# Binder variants against the aldo-keto reductase Mvan_2161

The target is the aldo-keto reductase Mvan_2161 from *Mycolicibacterium vanbaalenii*.

Target sequence: MTSAAAIPTVILNDDNTMPVIGLGVGELSDAEAEQSVLAALEAGYRLIDTAAAYGNEAAVGRAIAKSGVPRGELFVTTKLATDDLGFQSSQDALRASLERLGLDYVDLYLIHWPAGSQGTYVDSWGGLMKLKELGLTRSIGVSNFHAQHLDDIIGLSFFTPAVNQIELHPLLNQAELRAVNAEHGIVTEAYSPLGVGSLLSNPAVTAIADAQDRTPAQVLIRWSLQLGNVVISRSSSPERIKSNLDVFDFELTADQMAALDGLDEGTRFRPDPETYTGS

Starting minibinder sequence: SSENLRIAEENAEKKDEVLDKLSPDQRRVLKRFFRLIYRFYDDQEPSLLDERRDKLFERLKDTARKNGVKVPEDILEELLDYQIEFTKAAILA

All structures and outcomes here are computed predictions, plausible but not verified by measurement.

## K66H

The starting design is the first reference. Its Lys66, on helix 3, only grazes target Gln148 and Asp152. What does histidine do in its place?

Result: The predicted effect is strongly negative, and the variant has no reliably modelled position on the target. Losing a positive charge near an acidic surface may contribute, but such light contacts do not explain so large a drop.

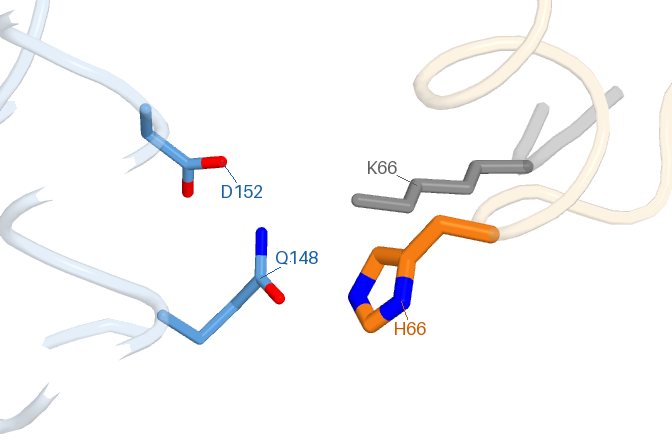
K66H, with the old side chain in gray, the new one in orange, and target Gln148 and Asp152 in blue. Here and below, any dashes link polar atoms that lie close in one sampled model; the description keeps to bonds found in a majority of the models.

## D43H and R59S

Binder Asp43, on helix 2, forms a salt bridge with target Lys130 but lies near the like-charged Glu133. Binder Arg59, on helix 3, pairs with target Asp151 and Asp152 and rests on Gly155. What follows from replacing both?

Result: The pair is computed to be strongly favorable, and this variant becomes the reference. His43 lies against target Phe87, while Ser59 stays on target Gly155 and hydrogen-bonds to its backbone. The binder shifts: its Arg32 leaves target Gly119 and Asp123 for a salt bridge with Asp152, its Leu36 moves from Asp123 to Asp152, and its Ile37 reaches target Leu156. Less repulsion and a smaller residue at 59 may allow a better fit, though neither mutation can be credited alone.

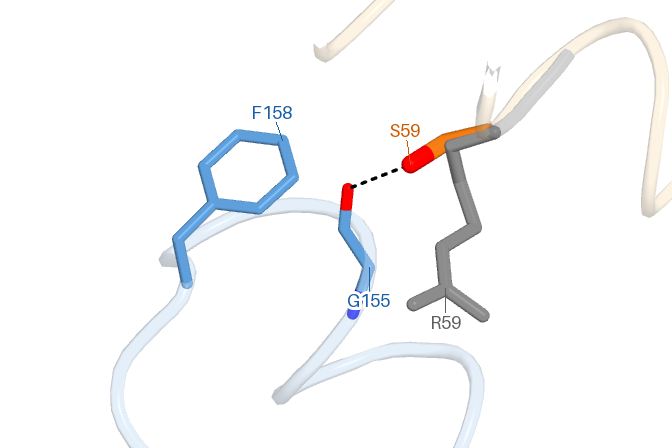
R59S beside target Gly155 and Phe158, with the old binder overlaid on the new pose.

## K55R

Binder Lys55, on helix 3, leans against target Phe158. How does arginine compare?

Result: The predicted effect is neutral, so Lys55 stays. Arginine meets the same ring, suggesting that either long side chain supplies the packing surface.

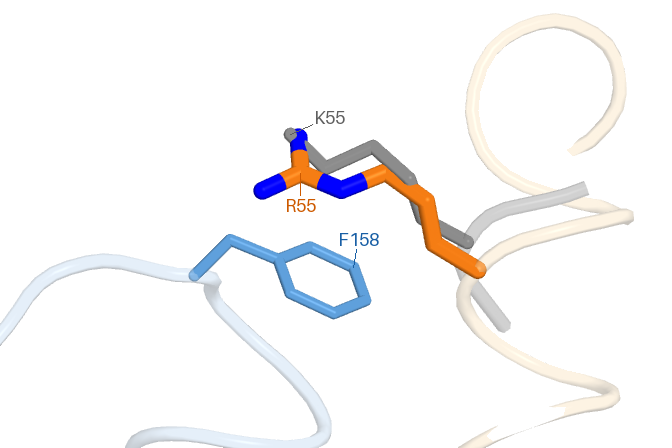
K55R next to target Phe158.

## H43I

In the reference, His43 on helix 2 touches target Phe87. What happens with a branched, nonpolar isoleucine?

Result: This mutation is computed to be strongly unfavorable, and His43 is kept. Ile43 contacts target Met129 and Glu133 instead, and the binder shifts. Its Arg32 and Leu36 return from target Asp152 to Asp123, and its Arg39 packs against Phe87 in place of Asp123. The resemblance to the starting arrangement suggests that histidine helps hold the newer pose in a way that aspartate and isoleucine do not.

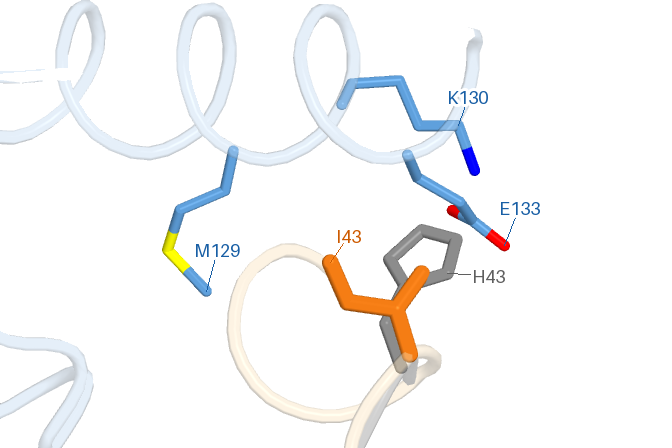
H43I near target Met129, Lys130 and Glu133, with the old binder overlaid on the new pose.

## L36K and Q83A

Binder Leu36, on helix 2, sits against target Val122, Asp152 and Leu156. Binder Gln83, on helix 4, has no lasting target contact. How do lysine and alanine fare in their places?

Result: The predicted effect is negative, and the reference stands. Lys36 keeps Val122 and forms a salt bridge with Asp152, but binder Arg32 loses its own bridge to that residue. Binder positions 36 and 37 also lose touch with target Leu156. Lysine may be displacing an existing charge partner at the cost of nonpolar packing, although Q83A could contribute.

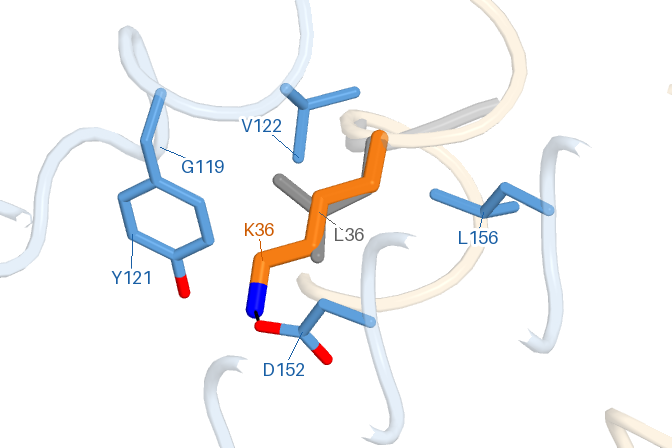
L36K among target Gly119, Tyr121, Val122, Asp152 and Leu156.

## I37M

Binder Ile37, on helix 2, contacts target Leu156. Does an unbranched methionine make a difference?

Result: The change is computed to be favorable, and Met37 joins His43 and Ser59 in the reference. It still touches Leu156, while binder Leu36 no longer does. Methionine may fit this surface more easily, or suit the helix better than a beta-branched residue; the contacts alone do not explain the gain.

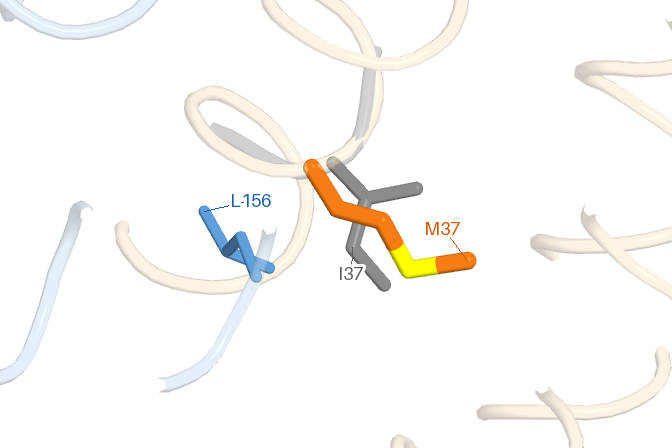
I37M beside target Leu156.

## R35H and R52T

Binder Arg35, on helix 2, brushes target Ser117 and Gln118. Binder Arg52, on helix 3, hydrogen-bonds to the backbone of target Ser157 and lies on Phe158. What comes of exchanging both arginines?

Result: Together their predicted effect is neutral, and neither mutation is carried forward. His35 gains a hydrogen bond to the Gln118 backbone, while Thr52 keeps Phe158 but lacks the bond to Ser157. The gain and loss may cancel, or both may matter little.

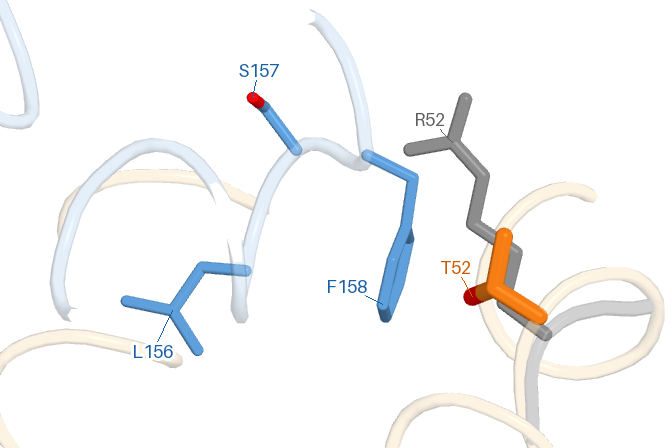
R52T with target Leu156, Ser157 and Phe158.

## M37W

Met37, on binder helix 2, rests against target Leu156. What does the much bulkier tryptophan do here?

Result: The variant is computed to be about level with the reference, which keeps Met37. Trp37 holds the Leu156 contact, binder Arg39 picks up target Val122, and binder Phe40 reaches Leu156. The position seems to have room for a large hydrophobic group without benefiting from the extra bulk.

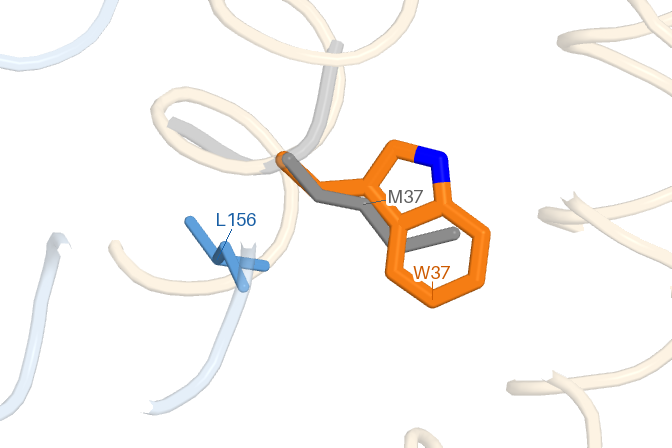
M37W against target Leu156.

## F40Y and L56Y

Binder Phe40, on helix 2, nestles among target Val122, Gly126, Met129 and Ser157. Binder Leu56, on helix 3, touches target Leu156 and Phe158. What if both become tyrosine?

Result: The combination is computed to be unfavorable and is set aside. Tyr40 keeps Val122 and Ser157 and adds Leu156, but loses Gly126 and Met129. Tyr56 retains its neighbors and hydrogen-bonds to the Leu156 backbone, while binder Tyr41 and Arg52 lose their bonds to the target backbone. Binder Leu36 also leaves Val122, and binder Arg32 meets target Gln148. The tyrosines may disturb a close fit, but their separate shares are unknown.

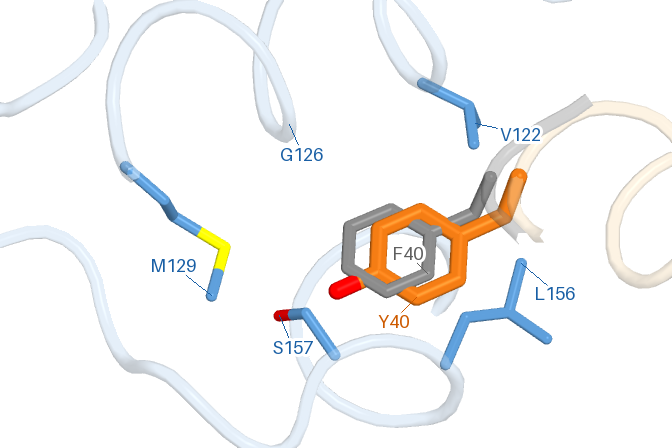
F40Y among target Val122, Gly126, Met129, Leu156 and Ser157.

## F40K

The ring of binder Phe40 covers target Val122, Gly126, Met129 and Ser157. How does a flexible, charged lysine compare?

Result: Here the predicted effect is strongly negative, so Phe40 remains. Lys40 touches only target Leu156 and Ser157, and binder Arg52 loses its hydrogen bond to the Ser157 backbone. Like tyrosine, lysine gives up Gly126 and Met129, suggesting that this largely nonpolar patch is best filled by a ring with no polar tip.

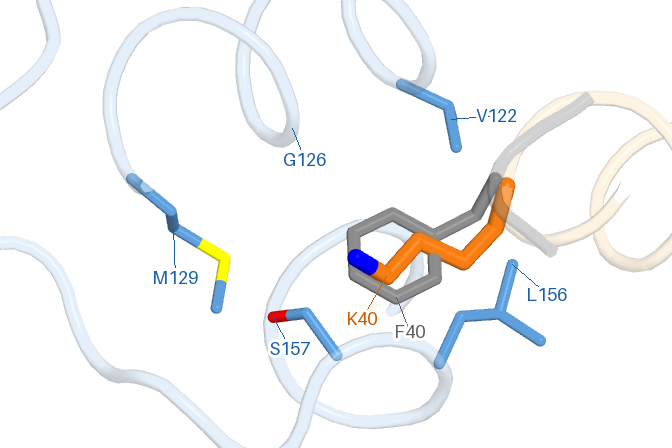
F40K with target Val122, Gly126, Met129, Leu156 and Ser157.

## F33W

Binder Phe33, on helix 2, lies against target Leu156. Does a larger aromatic side chain change anything?

Result: The mutation is computed to be neutral and is not adopted. Trp33 makes the same contact, so phenylalanine probably already covers the useful surface.

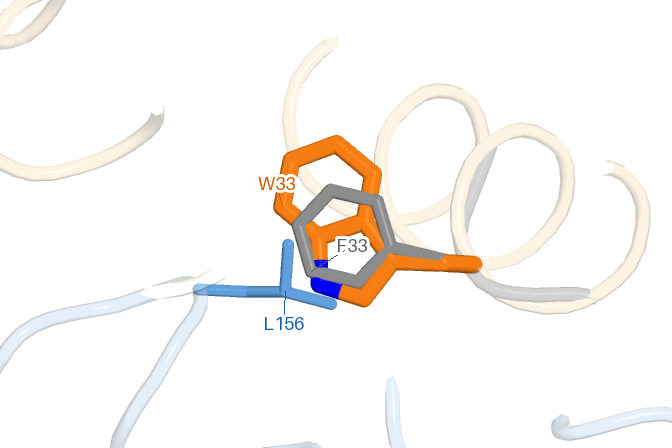
F33W beside target Leu156.

## F33W and K55R

Binder Phe33 touches target Leu156, and binder Lys55 touches target Phe158. What happens when both side chains are enlarged at once?

Result: As with each mutation alone, the predicted effect is neutral, and the reference is unchanged. Both new residues keep their partners, and binder Arg32 adds a contact with target Gln148. Neither mutation appears to strengthen the other.

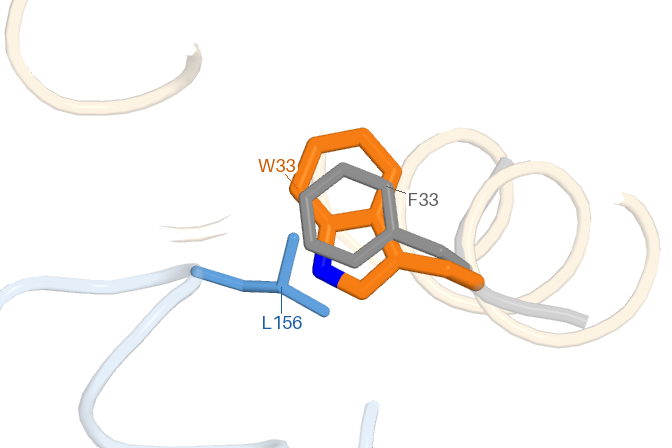
F33W in the double variant, next to target Leu156.

## R39H and L56N

Binder Arg39, on helix 2, hydrogen-bonds to the backbone of target Gln118 and lies along Asp123 in a salt bridge. Binder Leu56 contacts target Leu156 and Phe158. How do histidine and asparagine perform here?

Result: This pair is computed to be unfavorable and is dropped. His39 still touches Asp123 but makes neither polar interaction. Asn56 keeps only Phe158, although binder Phe40 now reaches Leu156. The missing charge pair, the reduced nonpolar packing, or both could account for the decline.

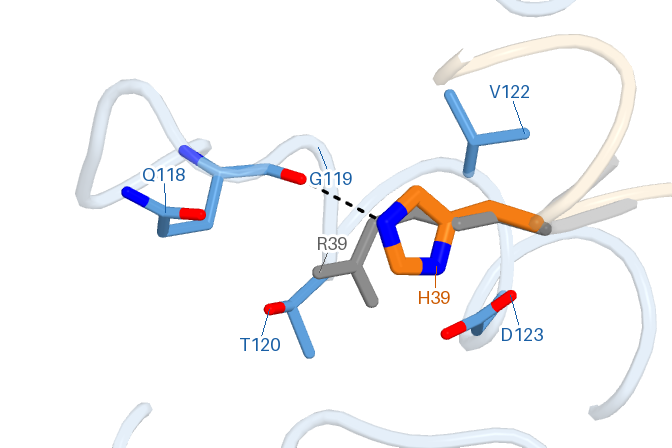
R39H near target Gln118, Gly119, Thr120, Val122 and Asp123.

## L36F

In the current reference, Leu36 contacts target Gly119, Val122 and Asp152. What does an aromatic ring do at this position?

Result: Essentially no change is predicted, and Leu36 stays. Phe36 keeps those contacts and extends to target Gln118. Nonpolar character may matter more here than exact shape.

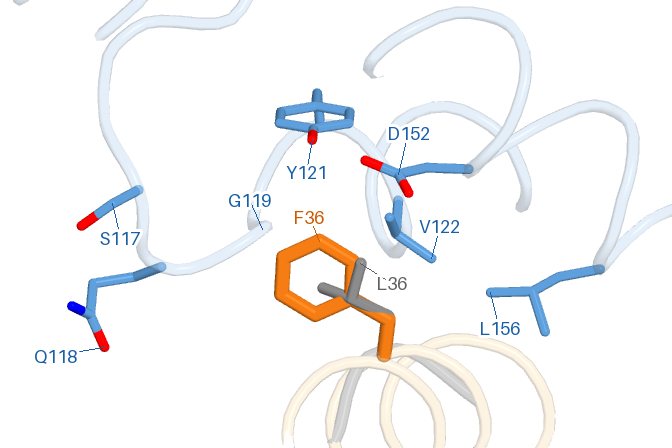
L36F with nearby target residues, including Gln118, Gly119, Val122 and Asp152.

## D25N

Binder Asp25, on helix 2, makes no consistent contact with the target. Does removing its charge matter?

Result: The predicted effect is neutral, and the reference keeps Asp25. Asparagine also finds no steady partner, which probably explains the indifference.

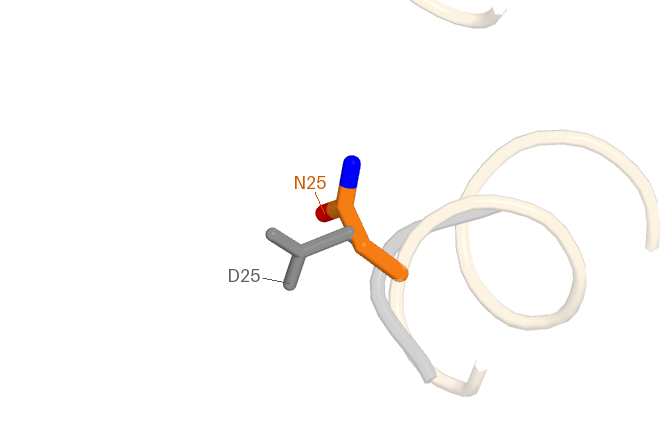
D25N, with no target residue near enough to show.

## L36H and R52D

Binder Leu36 meets target Gly119, Val122 and Asp152, while binder Arg52 bonds to the backbone of target Ser157 and rests on Phe158. What follows from a polar ring at 36 and a reversed charge at 52?

Result: The variant is computed to be unfavorable and is not kept. His36 touches Val122 and hydrogen-bonds to Asp152 but leaves Gly119. Asp52 retains only Phe158. Binder Arg39 switches its backbone partner from target Gln118 to Gly119, and binder Arg32 and Phe40 gain target Gln148 and Leu156, respectively. Since the Thr52 variant loses the Ser157 bond with no net cost, polarity at 36 or negative charge at 52 seems the likelier cause, though neither is isolated.

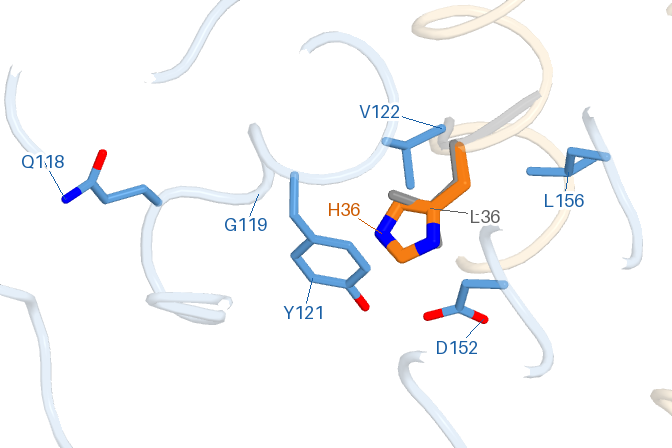
L36H with nearby target residues, including Gly119, Val122 and Asp152.

## S23D

Ser23 lies in a binder loop and has no stable target contact. What does a negative charge do there?

Result: The mutation is computed to be neutral, leaving the reference as it is. Asp23 likewise engages nothing steadily, probably because the loop lies away from the interface.

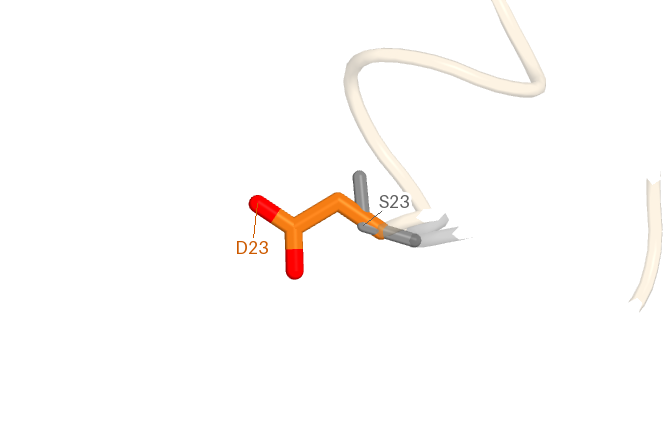
S23D, with no target residue close enough to appear.

## The best design and what the target favors

The best design carries D43H, R59S and I37M. Their combined predicted effect relative to the start is strongly positive, and the interface is modelled with confidence.

Final sequence: SSENLRIAEENAEKKDEVLDKLSPDQRRVLKRFFRLMYRFYDHQEPSLLDERRDKLFESLKDTARKNGVKVPEDILEELLDYQIEFTKAAILA

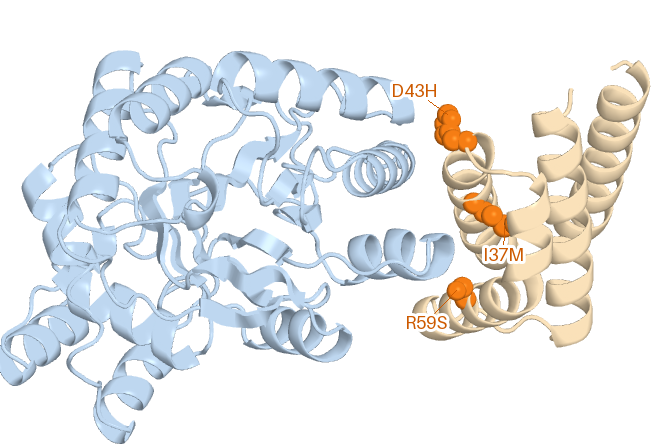
The whole final complex, with the target in pale blue, the binder in pale orange, and the side chains from I37M, D43H and R59S as orange spheres.

The predictions favor a nonpolar center built from binder helices 2 and 3. Phe40 covers the patch around target Val122, Gly126 and Met129, with leucine or phenylalanine at binder position 36 beside it. Target Leu156 is met by an aromatic residue at 33, methionine or tryptophan at 37, and binder Tyr41 and Leu56. Target Phe158 accepts either lysine or arginine at binder position 55.

Around this center, the favored design has histidine at 43 against target Phe87, together with a small serine at 59 bonded to the backbone of target Gly155. Binder Arg32, Arg39 and Lys66 pair with target Asp152, Asp123 and Asp151, respectively, while binder Tyr41 and Arg52 bond to the target backbone.

The predictions weigh most clearly against lysine at 40, isoleucine at 43 and histidine at 66. Paired mutations also suggest avoiding polar residues at 36 and 56, tyrosine at 40, histidine at 39 and aspartate at 52. Extra bulk at 33, 36 or 55, or beyond methionine at 37, brings no computed benefit, and neither do the charge changes at 23 and 25.